Student: The target is a Trypanosomal VSG domain containing protein from Sordariomycetes.

Target sequence: MSVSAASIRRQAKDGADFGKCTPTMDFKLGRPGRKATEGTFLPTDKLVAGGQQDALNPNIITNEICNQLTNVCDANEAAKTKCQQAKAKVAAAGVKDASAATIFNSALGF

Starting minibinder: MKFPKKYTFKELEKLAKEMKKNGLEKPGKNFLKILDEISKSGEDSEEDLQALYNQMINDMKRNGLIKE

A model of the two together, with the target as the first chain:
């Protein structure tokens, strides 16, 4: 008698290749032009950041990071998809403190 | 640099819609989602709107919709 069918499970192979870039963001207090108590987000990789200014709203920064995977990083499609998923997780969390950066970076495997 | 100093929420919505209309549908939709979130939270800042505007402009320049 057959046992329950063990279908070959597709290993969730993370084939994400972020190319030339590290797609992380950080949260820091008192960046240039900000009060010492004001925390803002920015991409950590200079290639990703380009001329992007820091933002209070993390969704502005995650949006730029994911766009830059296409524009400058030579990232593959798996990486771009993963980035959109990470962006959505940050948006759903609705937080604007350091945990937003942690959520985004962890979702990308960093 | 010479930037417009008045970035209204409505002008950014219009710009994002123009991006969609002119072949940048996914970037335009993403900008509209961010603008919708900002509208519902009420937690906007002039600096954040400018940062978003600059992203839109840079995307359009990169894709040939506007000149430098």
């Amino acid at each position: 008698m057959s046992v329950s069918a063990a279908s070959i499970r597709r290993q969730a192979k993370d084939g994400a290749d972020f190319g030339k870039c590290t797609p992380t963001m950080d949260f820091k207090l008192g960046r240039p032009g900000r009060k010492a108590t004001e925390g803002t987000f920015l991409p950590t990789d200079k290639l990703v950041a380009g001329g992007q200014q820091d933002a209070l709203n993390p969704n502005i920064i995650t949006n730029e990071i994911c766009n830059q995977l296409t524009n400058v990083c030579d990232a593959n499609e798996a990486a771009k998809t993963k980035c959109q998923q990470a962006k959505a997780k940050v948006a759903a969390a609705g937080v604007k403190d350091a945990s937003a950066a942690t959520i985004f970076n962890s979702a990308l495997g960093f | 640099m010479k930037f417009p100093k008045k970035y209204t929420f409505k002008e950014l919505e219009k710009l994002a819609k123009e991006m969609k209309k002119n072949g940048l549908e996914k970037p335009g939709k993403n900008f509209l989602k961010i603008l919708d979130e900002i509208s519902k939270s009420g937690e906007d800042s002039e600096e954040d709107l400018q940062a978003l505007y600059n992203q839109m402009i840079n995307d359009m320049k990169r894709n040939g919709l506007i000149k430098e």

Tutor: All structures and changes in binding here are computed predictions, unconfirmed by measurement.

Student: With the starting binder as the reference, what does Glu43→Tyr/Asp48→Trp do?

Tutor: Predicted affinity decreases sharply, and no reliable pose emerges. In the reference, Glu43 forms a salt bridge with target Lys96. Asp48, on helix 3, rests against target Ala55, Leu56 and Ile60 and hydrogen-bonds to the backbone of Leu56 and Asn57. Tryptophan probably cannot reproduce that polar fit, though either substitution could be responsible.

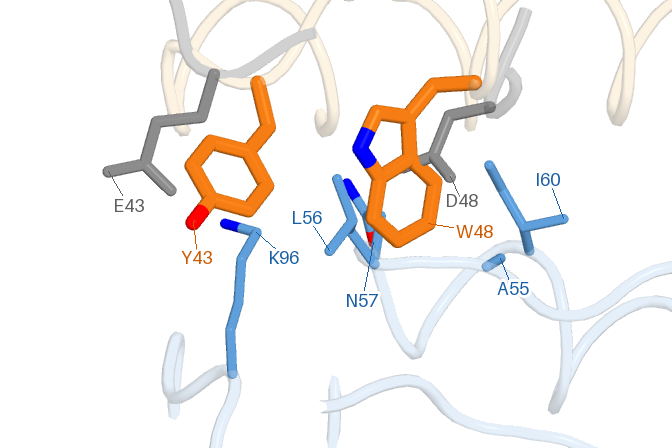
Asp48→Trp/Glu43→Tyr laid onto the reference pose near target Leu56, Asn57 and Lys96, with old side chains gray, new ones orange and target residues blue. Each close-up shows one of several predicted models, with close polar atoms joined by dashes; only those that persist from model to model count as bonds in the text.

Student: And Glu47→Ala/Asp48→Asn/Gln50→Asp/Ala51→Met?

Tutor: This variant is a far poorer predicted binder and cannot be placed with confidence. Asparagine removes Asp48's charge, and methionine may crowd target Gln53, where Ala51 sits. These helix 3 changes cannot be judged separately.

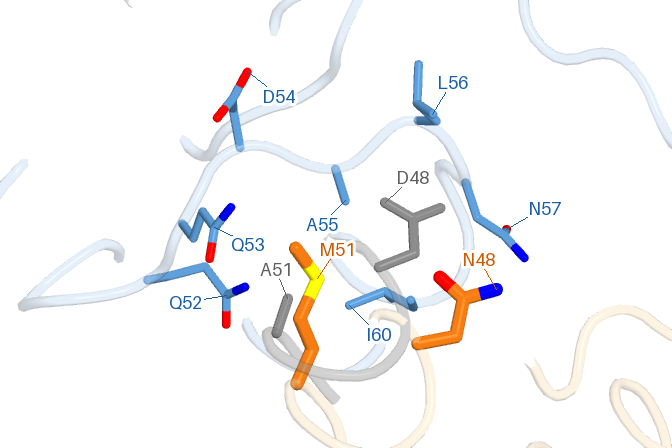
Asp48→Asn/Ala51→Met beside target Gln53, Leu56 and Asn57.

Student: What about Glu37→Lys/Arg62→Tyr?

Tutor: It comes out far behind in the prediction, without a dependable pose. Glu37, on helix 2, hydrogen-bonds to target Asn57 and pairs with Lys96, while binder Arg62 lies against target Asn71. Reversing the charge near Lys96 may hurt in this reference, but the tyrosine could too.

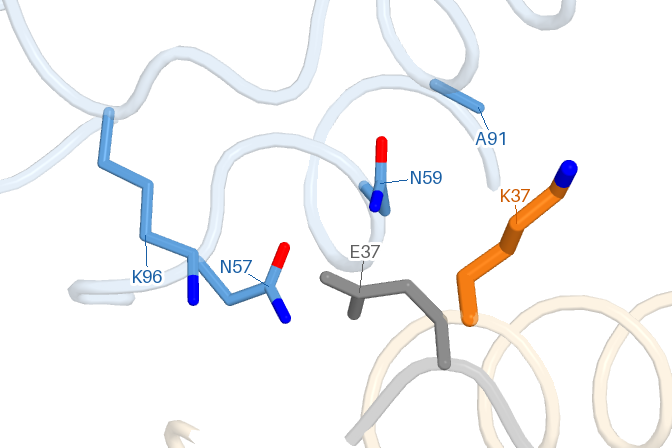
Glu37→Lys near target Asn57, Asn59, Ala91 and Lys96.

Student: How does Asp48→Glu/Ala51→Thr fare?

Tutor: It is predicted to bind worse. Glu48 hydrogen-bonds to target Asn57 but loses aspartate's backbone bonds, and Thr51 meets target Ile60 instead of Gln53. Binder Glu37 loses its partners, although new bonds form with target Lys87 and Asn71. Since the charge is preserved, length may matter at position 48.

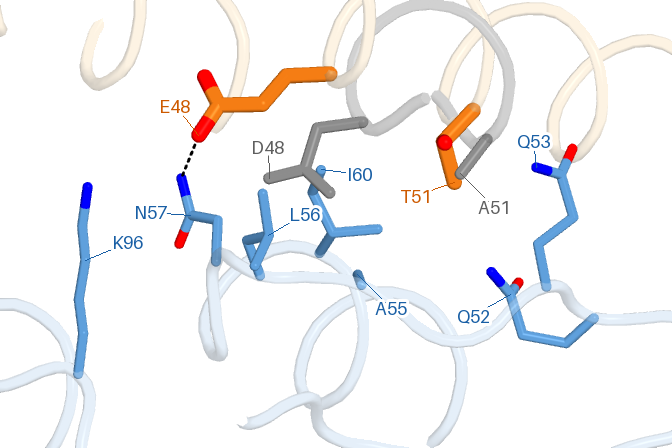
Asp48→Glu/Ala51→Thr with target Gln53, Asn57 and Ile60.

Student: And Glu37→Asn/Asp48→Gln?

Tutor: The pair is predicted to destabilize the complex greatly, leaving no trustworthy pose. Both acids become neutral amides, which presumably weakens the hold on target Lys96 and the Leu56–Asn57 backbone.

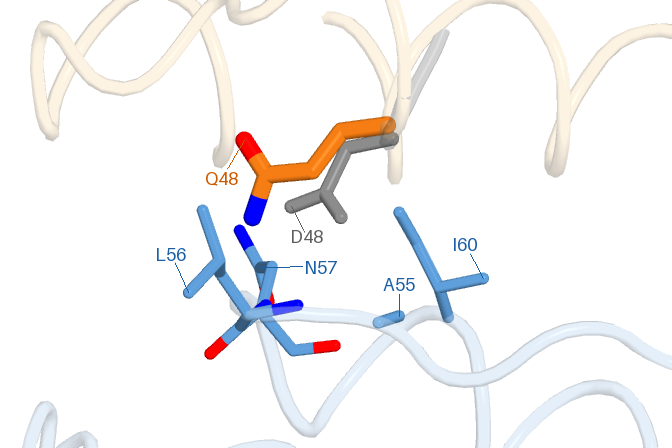
Asp48→Gln laid onto the reference pose beside target Ala55, Leu56, Asn57 and Ile60.

Student: What happens with Ile34→Val/Glu47→Ser?

Tutor: Predicted affinity increases, and this becomes the reference. Val34, on helix 2, keeps target Asn59 and Asn63 and adds Ile60. Ser47 hydrogen-bonds to target Arg34, which glutamate only grazes. Binder Ile38 now reaches Ile60 too, and binder Glu37 trades target Asn57 and Lys96 for Asn59 and Ala91. The smaller valine may let the helix settle closer.

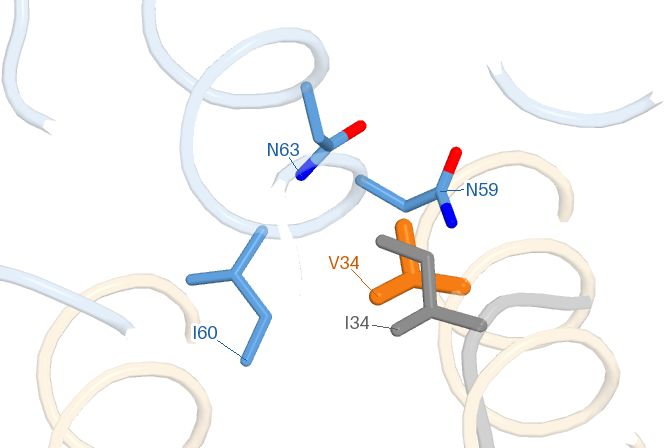
Ile34→Val against target Asn59, Ile60 and Asn63.

Student: What about Glu37→Lys/Glu43→Asp?

Tutor: Predicted affinity is about unchanged, so the reference stays. Lys37 still lies against target Asn59 and Ala91 and adds a bond to the Ala91 backbone, while the shorter Asp43 loses the Lys96 salt bridge. Lysine may be tolerable because position 37 no longer pairs with Lys96.

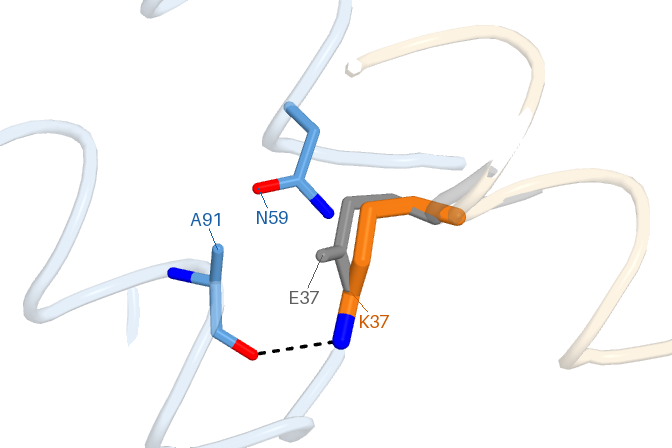
Glu37→Lys beside target Asn59 and Ala91.

Student: And Gln50→Ser/Asp59→Gly?

Tutor: It comes out roughly level in the prediction and is not kept. Either residue at 50 only brushes target Gln53. Glycine gives up Asp59's hydrogen bond to target Asn67, which seems dispensable here.

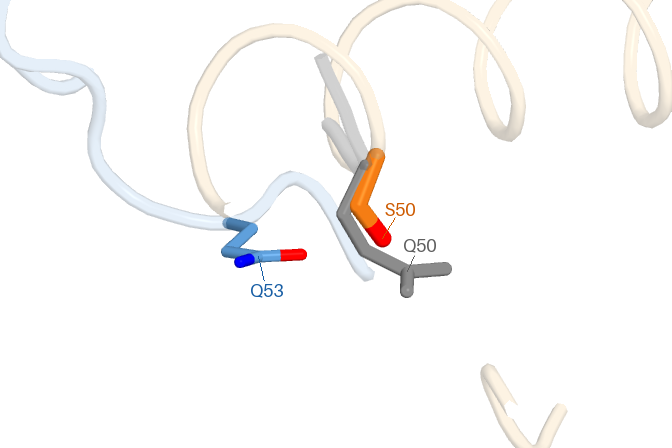
Gln50→Ser near target Gln53.

Student: What does Gln55→Asn/Asn58→Lys do?

Tutor: It is a better predicted binder and the new reference. On helix 3, Asn58 has no steady partner, whereas Lys58 forms a salt bridge with target Glu64. Asn55 retains target Gln52 and Glu64 but drops the bonds to Asn63 and the Ile60 backbone. Binder Ser47 adds a backbone bond to target Gln53. The new charge pair plausibly helps, though it is not tested alone.

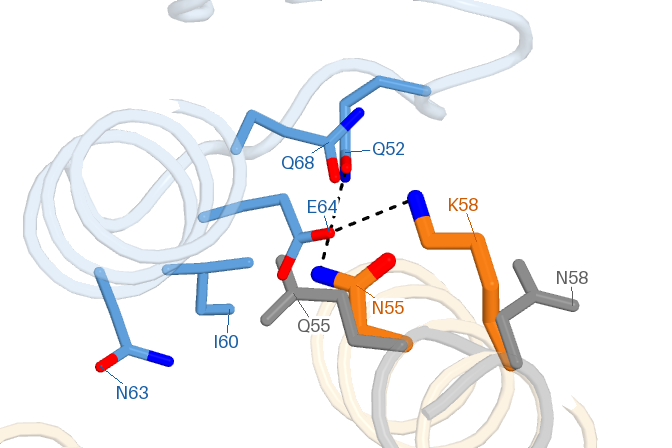
Gln55→Asn/Asn58→Lys with target Gln52, Ile60, Asn63 and Glu64.

Student: How about Glu43→Asp/Ala51→Val?

Tutor: It is predicted to bind about equally, and the reference stands. Val51 rests on target Gln53 as alanine does. Asp43 turns a glancing contact with target Lys96 into a salt bridge, but Ser47's backbone bond disappears, perhaps cancelling the gain.

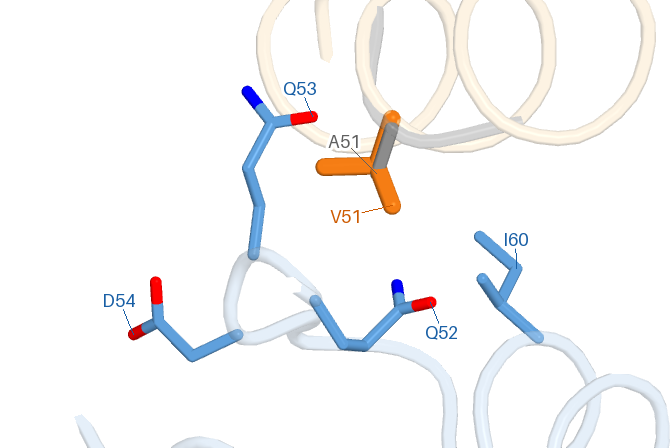
Ala51→Val near target Gln52, Gln53, Asp54 and Ile60.

Student: And Tyr7→Ala/Pro27→Phe?

Tutor: Predicted affinity decreases steeply. Neither position steadily touches the target before or after, and binder Glu37's lost contact with target Ala91 hardly explains the drop. Removing the loop tyrosine might disturb the binder's own fold.

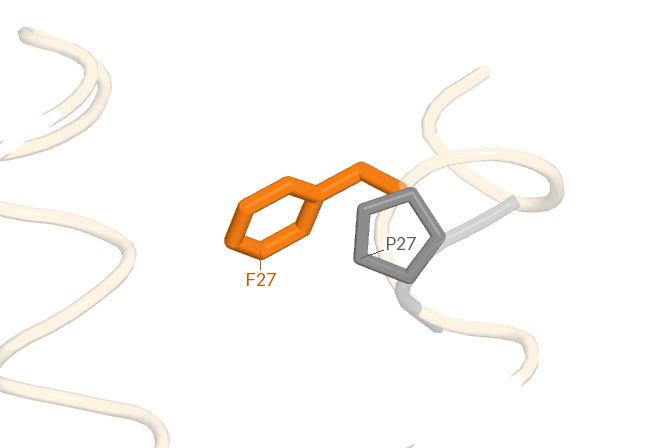
Pro27→Phe, with the old binder laid onto the new pose and no target residue close enough to draw.

Student: What about Asp44→Tyr/Arg62→His?

Tutor: This is predicted to bind far worse. Loop position 44 stays off the target, and His62 meets target Asn71 as arginine does. Binder Ile38 loses target Ile60 while binder Leu52 gains it, and Glu37 leaves target Ala91 and bonds to Asn59. Helix 2 may be shifting, but the cause is unclear.

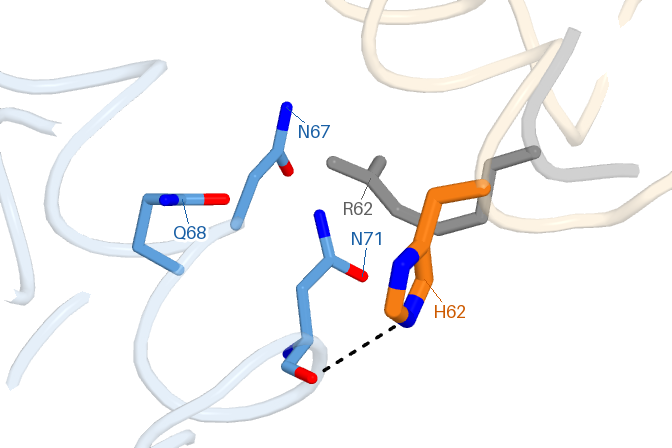
Arg62→His near target Asn67, Gln68 and Asn71.

Student: And Phe31→Met/Arg62→Gly?

Tutor: It falls far behind in the prediction. Glycine loses the packing against target Asn71 and may loosen helix 3. Position 31 only skims the target with either residue, so phenylalanine may matter more within the binder.

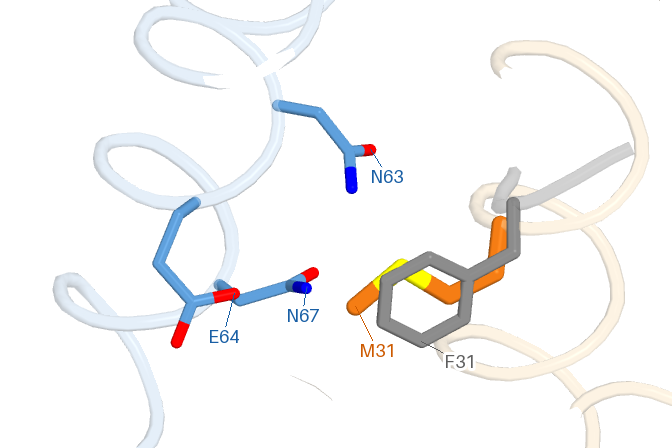
Phe31→Met near target Asn63, Glu64 and Asn67.

Student: How does Lys20→Ile/Pro27→Phe/Lys33→Glu/Arg62→His fare?

Tutor: It comes out ahead in the prediction and becomes the reference. Unlike proline, Phe27 on helix 2 lies against target Asn67 and Thr70. His62 keeps target Asn71, and positions 20 and 33 have no steady target contact. Binder Lys58 adds packing on target Glu64 and a bond to the Ala49 backbone, and binder Asp59 settles against Asn67. Phe27 and His62 each appear in a far poorer predicted binder, so their value probably depends on the accompanying substitutions.

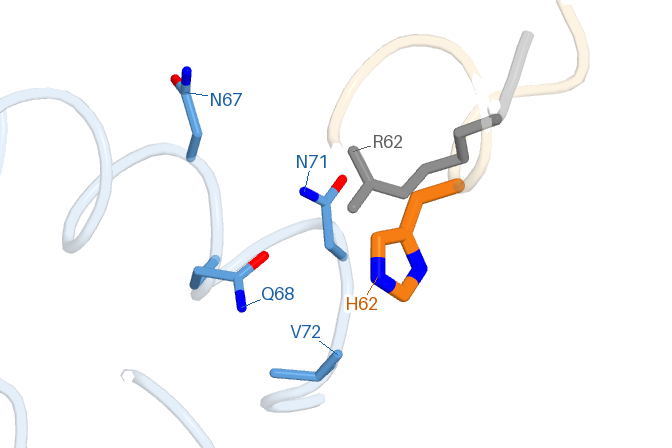
Arg62→His beside target Asn67, Gln68, Asn71 and Val72.

Student: What does Glu13→Ile/Gln50→Lys do?

Tutor: It gives a poorer predicted binder. Position 13, on helix 1, stays off the target, and position 50 still only brushes target Gln53. The contacts offer no explanation.

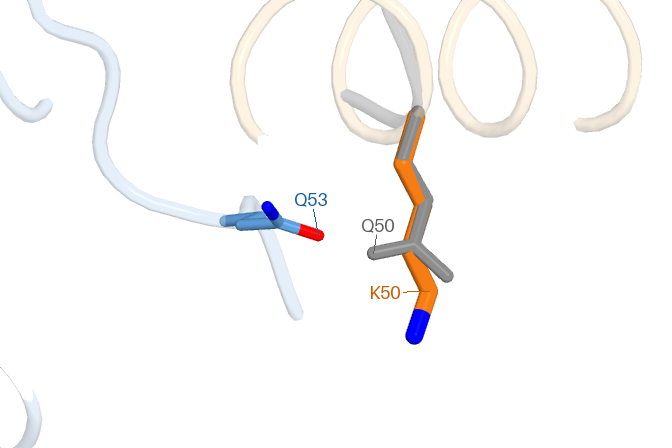
Gln50→Lys near target Gln53.

Student: And Lys26→Gly/Ala51→Leu/Asn55→Tyr/Asn63→Lys?

Tutor: These are predicted to destabilize the complex strongly. Leu51 and Tyr55 touch more of the target, including Ile60, and position 26 stays clear. However, binder positions 55 and 63 lose hydrogen bonds to target Gln52 and Asn71, and bonds to target Gln53 and Ala49 also vanish. Despite some gains elsewhere, added bulk seems a poor exchange for that polar network.

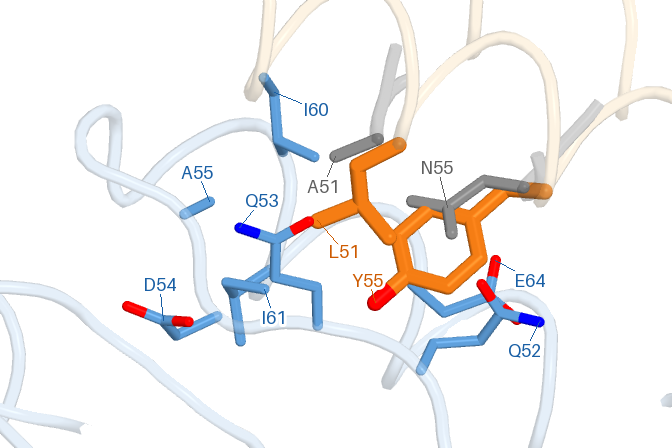
Ala51→Leu/Asn55→Tyr among target Gln52, Gln53, Ala55, Ile60 and Glu64.

Student: What about Glu37→Asn/Glu43→Arg/Asp59→Tyr/His62→Tyr?

Tutor: Predicted affinity decreases greatly. Asn37 bonds to target Asn57 and Asn59, Tyr59 bonds to target Glu64 and Gln68 instead of Asn67 and Asn71, and Tyr62 stays on Asn71. But Arg43 forfeits the salt bridge to target Lys96, binder Asn55 and Lys58 stop packing against Glu64, and the Ala49 bond goes. Tyr59 may be displacing useful neighbors.

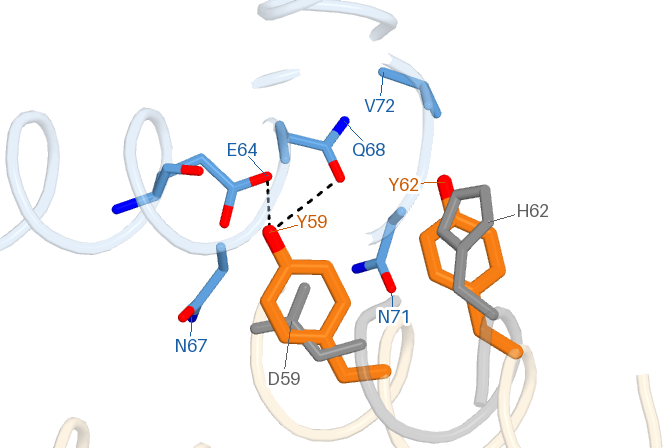
Asp59→Tyr/His62→Tyr with target Glu64, Asn67, Gln68 and Asn71.

Student: Which design is best overall?

Tutor: The one carrying Lys20→Ile/Pro27→Phe/Lys33→Glu/Ile34→Val/Glu47→Ser/Gln55→Asn/Asn58→Lys/Arg62→His. It is predicted to bind far better than the start, with a confidently modelled interface.

Final sequence: MKFPKKYTFKELEKLAKEMIKNGLEKFGKNFLEVLDEISKSGEDSESDLQALYNNMIKDMKHNGLIKE

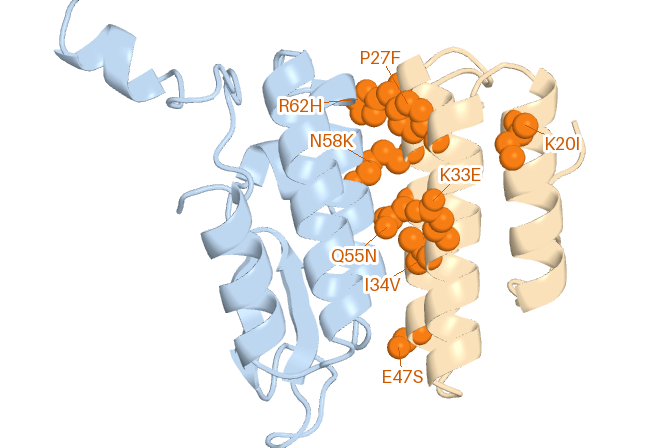
The final complex, with the target pale blue, the binder pale orange and side chains that differ from the start as orange spheres.

Student: So what does this target want from a binder?

Tutor: The predictions favor a largely polar helix 3. Aspartate at 48 grips the target's Leu56–Asn57 backbone, and every variant replacing it falls behind, though none replaces it alone. Serine at 47 bonds to target Arg34, a compact alanine or valine at 51 fits against Gln53, and asparagines at 54 and 55 bond to Gln53 and Gln52. Lysine at 58 complements target Glu64, while histidine or arginine at 62 and asparagine at 63 engage target Asn71.

On helix 2, they favor hydrophobic side chains: Val34 and Ile38 against target Ile60, and Phe27 against target Asn67 and Thr70. An acid at loop position 43 suits target Lys96.

They argue against bulky residues at 51, 55 and 59, glycine at 62, and treating binder residues such as Tyr7 or Phe31 as free to change because they make little or no target contact. Each of these lessons is inferred from combined substitutions.